# Fitting a minibinder to a TraR/DksA regulator

A lone tyrosine stands out among the leucines, alanines and scattered polar residues of this binding site, which spans helices and a loop. The target is a TraR/DksA family transcriptional regulator from the Telluria group, and the binder is a 63-residue helical miniprotein. All structures and binding effects here are computed; none is measured.

Target sequence: MNGLETQQWETLQERLRQDYAGLLAQLADETLHTAALRRPLPHETQASPSDNASQRSFEAQQMEAAAHTLQQLQSVRHALTKFAEASYGLCESCGDHIGYSRLNARPDARLCIDCQTRAELHGRPQPA

Starting binder: SKIEKLLALVERAKKIAKERGDEKALKMFEEVQEFLEEAKEEEEEEEEIYEKYGGPLEAYLKQ

Target residues are always labelled as such; all others belong to the binder. On the binder's first helix, L6 meets target L27 and A28, while R12, I16 and R20 reach the target's loop. The second helix runs from A25, beside target M63, to F35 and E38, beside target R77. Each variant is made from the parent, meaning the best design so far.

## The second helix and its neighbours

Would the binder bind better or worse after R20→F, F29→E, E31→R and E38→A?

Result: Far worse, by prediction. No reliable binding pose emerges. The mutations remove the side chains that form salt bridges with target E59 and R77, and put a charge where F29 rests against target T31, T34 and M63. Burying that charge may be costly, though its effect is not isolated.

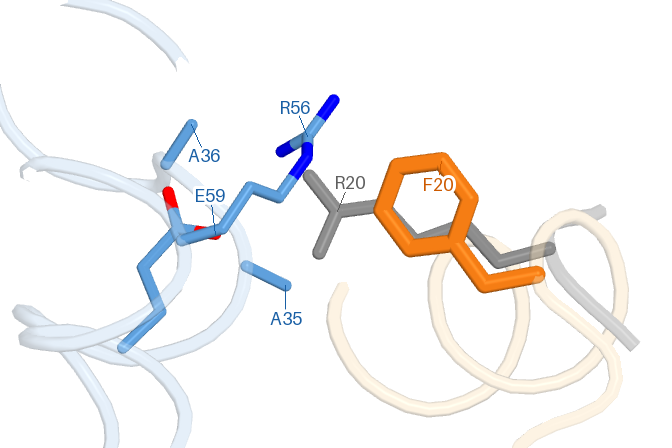
R20→F overlaid on the parent's pose near target A35, A36, R56 and E59, with the old side chain gray, the new one orange and target residues blue. These views use one predicted model apiece and draw its polar contacts as dashes; the discussion ignores those that don't recur across predictions.

How does predicted affinity change with R12→Y, F29→Y, E31→H and F35→Y?

Result: It falls steeply. The variant cannot be placed with confidence. In the parent, F35 nestles among target Y20, L70, L73, Q74 and R77. Tyrosine keeps the ring but adds a hydroxyl that needs room and a hydrogen-bond partner, which positions 29 and 35 may not offer.

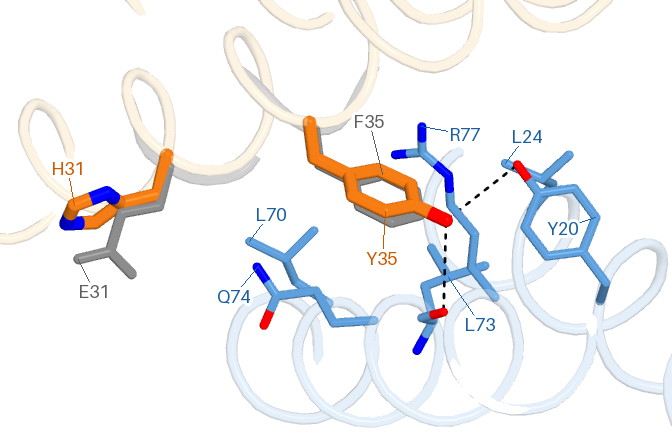
F35→Y and E31→H with target Y20, L24, L70, L73, Q74 and R77.

Does the variant with F35→I and E38→S outperform the parent at binding?

Result: No, it is predicted to underperform badly. Its pose is uncertain. Branched isoleucine probably cannot cover the same surface as the flat F35 ring, and serine cannot replace the charge pairing of E38 with target R77.

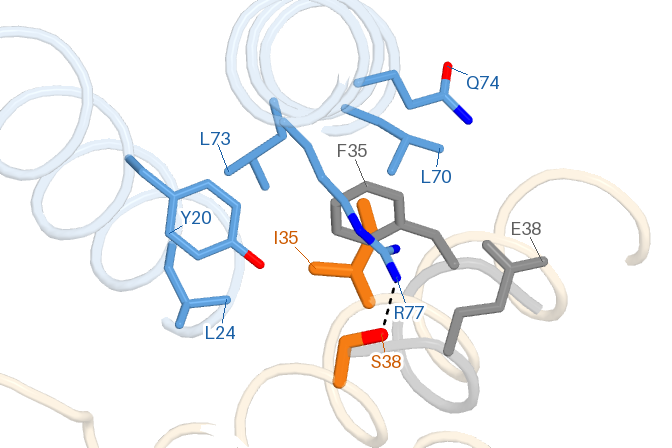
F35→I and E38→S beside target Y20, L70, L73, Q74 and R77.

On a budget that covers only improved binders, does the combination of L6→F, A25→L, V32→L and E38→Y qualify?

Result: It doesn't; predicted binding goes far down. Yet F6 adds target T31 to its partners, L32 reaches target L27 as well as L70, and L25 still meets target M63. Y38 lies against target R77 without the salt bridge. More contact need not mean better fit, and the extra bulk may crowd the interface.

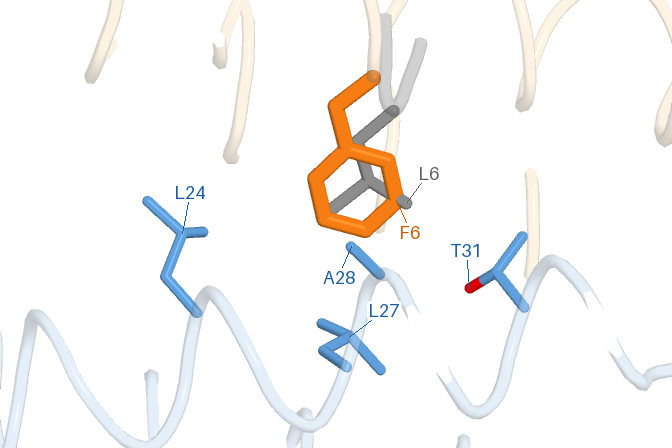
L6→F with target L24, L27, A28 and T31.

Is a variant with K2→Q, V32→A, E58→I and A59→F likely to gain or lose affinity?

Result: It is predicted to gain. Q2 now touches target L24, where lysine had no stable partner, and A32 keeps the contact with target L70. L6 also reaches target L24, and A13 replaces I16 against target L37. I58 and F59, on the third helix, make no lasting contact. The smaller A32 may let the helices settle together, but no mutation earns the credit alone. All four carry forward into the new parent.

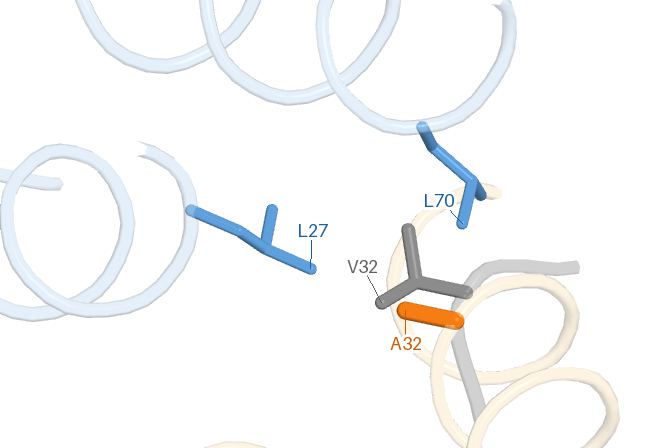
V32→A with target L27 and L70.

Would this new parent bind better or worse after M28→R, E31→R, F35→R and L61→E?

Result: Much worse, according to the prediction. The binder adopts a different pose. Position 28 leaves target M63, A66 and A67 for a salt bridge with target D29, R31 meets target L32, and R35 moves to target A35 and A36. Position 61 stays out of contact. The arginines probably suit the original, largely nonpolar surface poorly.

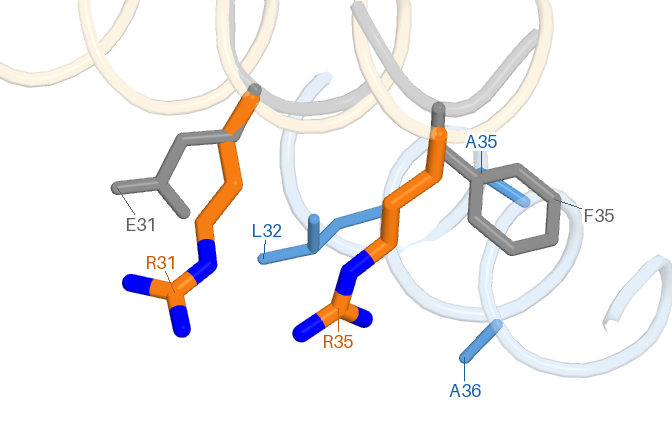
F35→R and E31→R near target L32, A35 and A36, with the parent overlaid on the variant's pose.

## The first helix and the target's loop

What happens to predicted affinity with Q2→L and A13→D?

Result: It drops sharply. L2 touches target A25 as well as L24, but the binder shifts. Position 13 trades target L37 for target A35, R12 also loses target L37, and R20 approaches the like-charged target R38. An aspartate facing a leucine is a plausible trigger for the shift.

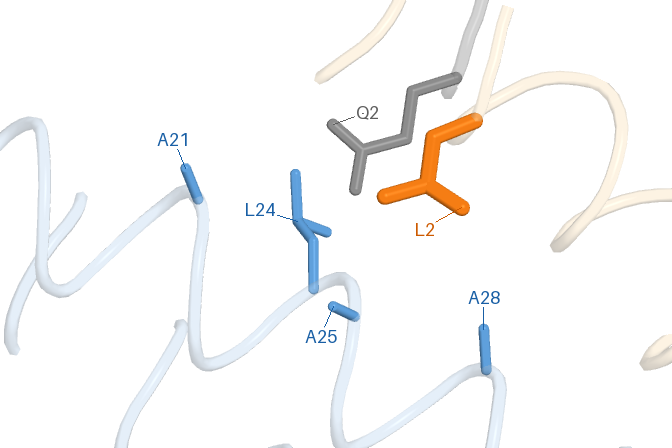
Q2→L with target A21, L24, A25 and A28.

Does a binder carrying A13→Y, A17→L, K24→F and A39→T outperform the parent?

Result: No, its computed binding is far weaker. No dependable pose is found. The parent's A13 sits against target L37, where a tyrosine may not fit, and K24→F gives up a salt bridge with target E64. A17 and A39 have little or no target contact to lose.

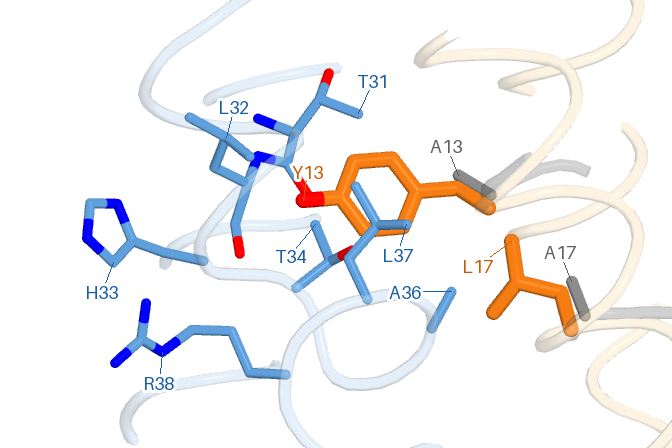
A13→Y and A17→L overlaid on the parent's pose, near target T31, L32, T34, A36 and L37.

If only gains in binding are worth paying for, do Q2→L, A13→G, F29→L and L61→D make the cut?

Result: They don't; modelled binding goes down a long way. L2 keeps target L24, but L6 loses it. G13 lets go of target L37, L29 only grazes target T31, and D61 has no steady partner. The packing seems too thin, and glycine may also loosen the helix.

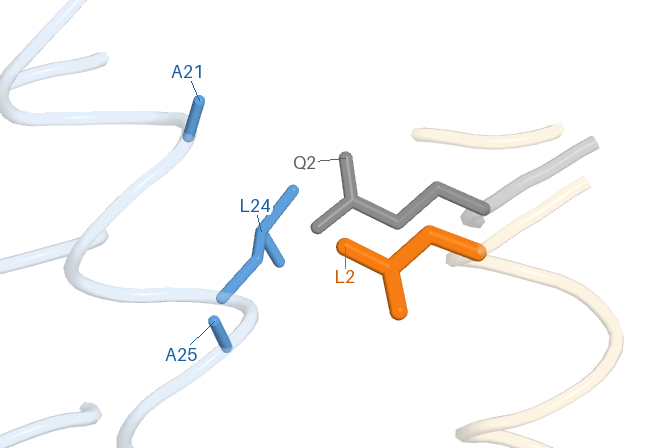
Q2→L beside target A21, L24 and A25.

Is the binder likely to gain or lose affinity with R12→A and E38→A?

Result: Likely neither; predicted affinity holds. A12 still touches target L37, although A13 no longer does. The salt bridge to target R77 disappears, while R20 gains one with target E59 and nears the like-charged target R56. Either the two long side chains contribute little, or these changes offset each other. The parent stays as it is.

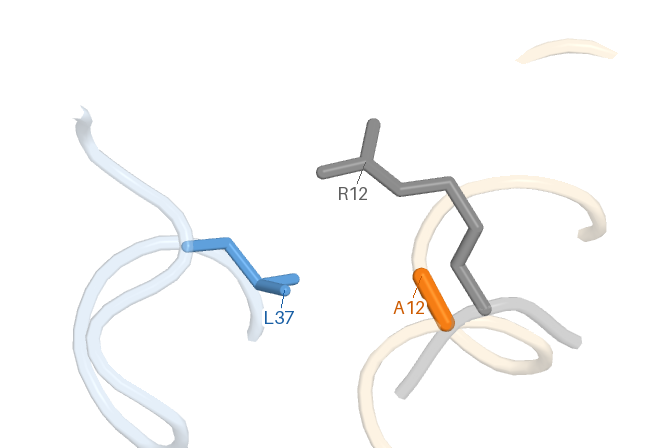
R12→A with target L37.

Would binding be better or worse after L6→F and A17→L?

Result: Worse, the prediction says. F6 keeps target L27 and A28 but loses target L24, as does Q2. A13 and I16 also part from the target's loop. The ring may lift the first helix, or L17, which has no steady target contact, may disturb the binder's own packing.

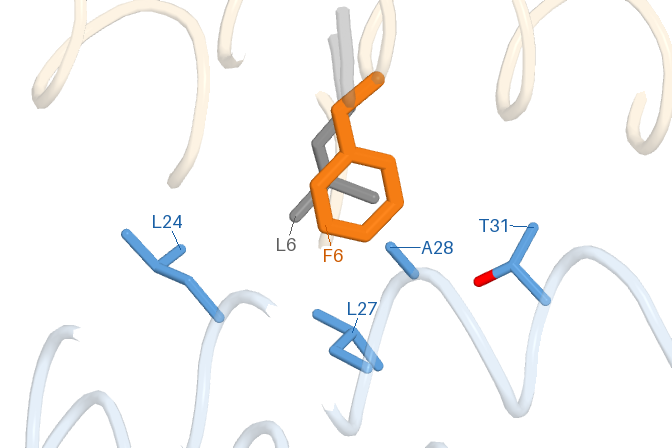
L6→F beside target L24, L27, A28 and T31.

## Where helix meets helix

How does predicted affinity respond to A13→S, F29→V, F35→H and L61→F?

Result: It falls a great deal. Without a trustworthy pose, only the old contacts offer clues. Serine and histidine bring polarity to positions facing target leucines, and valine may be too short to span target T31 and T34 as F29 does.

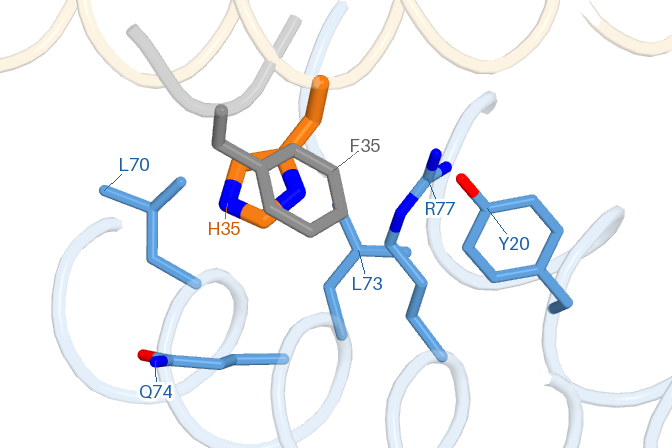
F35→H with target Y20, L70, L73, Q74 and R77.

Does the variant with L6→F, K24→W, E38→Q and A39→Y beat the parent at binding?

Result: No, it is expected to fall far behind. Where it would sit is unclear. It gives up the charges that pair with target E64 and R77 and introduces large rings, one where A39 just brushes target Y20 and R77. Crowding and lost charge pairing could both contribute.

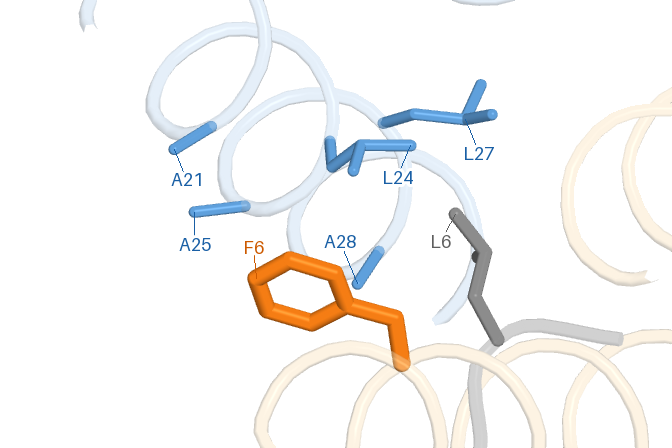
L6→F with target A21, L24, A25, L27 and A28.

With funds reserved for stronger binders, does the set of Q2→L, L6→R, A13→M and I16→V qualify?

Result: It doesn't; computed binding plunges. No convincing complex is modelled. Arginine brings charge to the nonpolar patch of target L24, L27 and A28, a likely penalty. Meanwhile, the side chains facing target A36 and L37 both change size, so the cause cannot be pinned down.

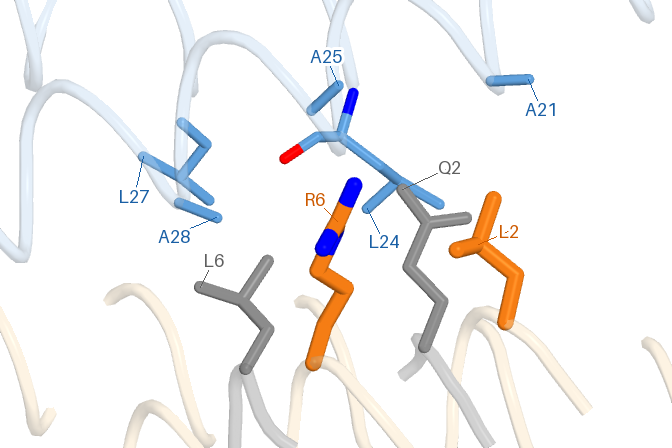
L6→R and Q2→L with target A21, L24, A25, L27 and A28.

Are L6→V and M28→V likely to raise or lower affinity?

Result: They are predicted to raise it. V6 retains target L24, L27 and A28, and V28 retains target M63, A66 and A67. Since the partners are unchanged, the contacts do not explain the gain. Perhaps compact valines cover the same patches while giving up less freedom of motion. Both mutations carry forward into the parent.

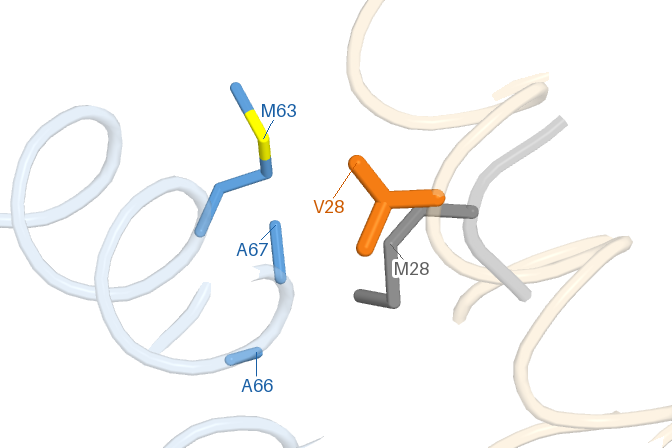
M28→V with target M63, A66 and A67.

Would the updated parent bind better or worse after L9→M, K24→I, F35→L and L36→N?

Result: It is expected to bind far worse. Its placement is unresolved. Leucine is nonpolar but lacks the broad face of F35, and asparagine, a poor helix former, replaces a leucine that skims target L24 and L27. The contacts of L9 with target A28 and of K24 with target M63 may suffer too.

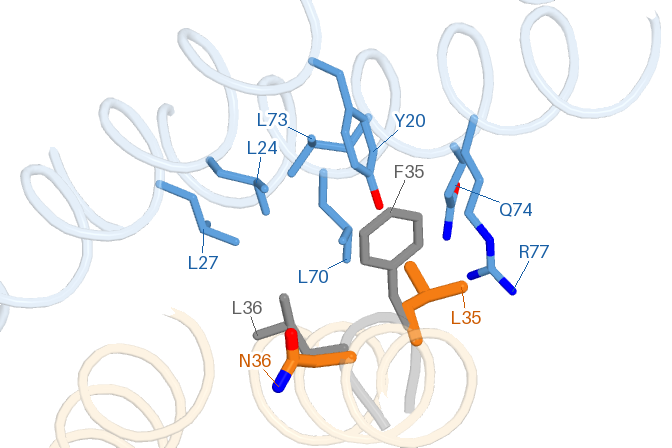
F35→L and L36→N overlaid on the parent's pose, near target Y20, L24, L27, L70, L73 and R77.

What becomes of predicted affinity with R20→A, E31→Y, F35→W and A39→R?

Result: It falls heavily. The pose is again in doubt. Removing R20 should ease repulsion from target R56, but R39 could create similar repulsion near target R77. Tryptophan may also be too large for the space F35 occupies.

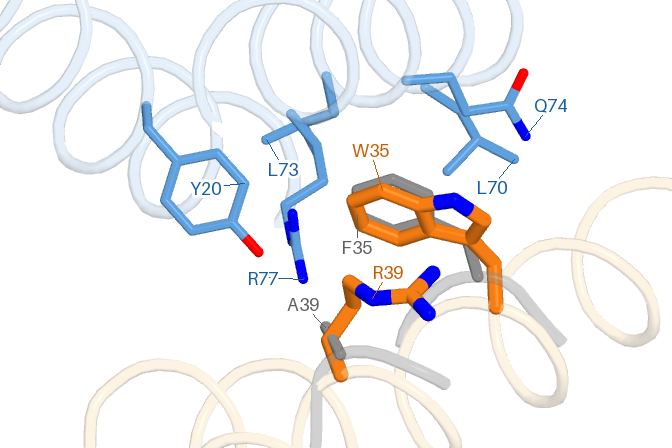
F35→W and A39→R with target Y20, L70, L73, Q74 and R77.

## The whole interface

The design with the best predicted binding combines K2→Q, L6→V, M28→V, V32→A, E58→I and A59→F.

Final binder: SQIEKVLALVERAKKIAKERGDEKALKVFEEAQEFLEEAKEEEEEEEEIYEKYGGPLIFYLKQ

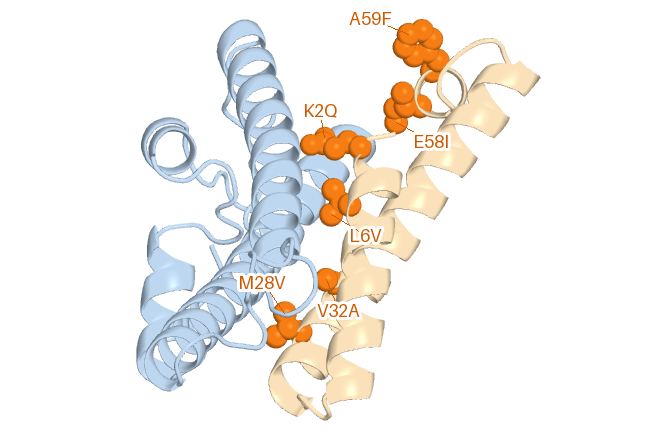
The final complex, with the target pale blue, the binder pale orange and side chains that differ from the start as orange spheres.

This interface is modelled with confidence. Q2 hydrogen-bonds to the backbone of target A21, and I58 now touches target A84. Target R77 forms salt bridges with E38 and E42 and a hydrogen bond with the backbone of F35.

Because the mutations come in groups, the preferences at single positions are inferences. The predictions favor phenylalanine at binder position 35, among target Y20, L70, L73, Q74 and R77, and at position 29, against target T31 and T34. Every variant that replaces either ring fares far worse. Around these rings they favor compact nonpolar side chains: valine at 6 on target L24, L27 and A28, valine at 28 on target M63, A66 and A67, alanine at 32 on target L70, and alanine at 13 on target L37. R12 and E38 appear more negotiable.

The changes to avoid, by these predictions, are replacing either phenylalanine or A13, adding bulk at binder positions 6 and 32, and placing charge against the target's nonpolar patches.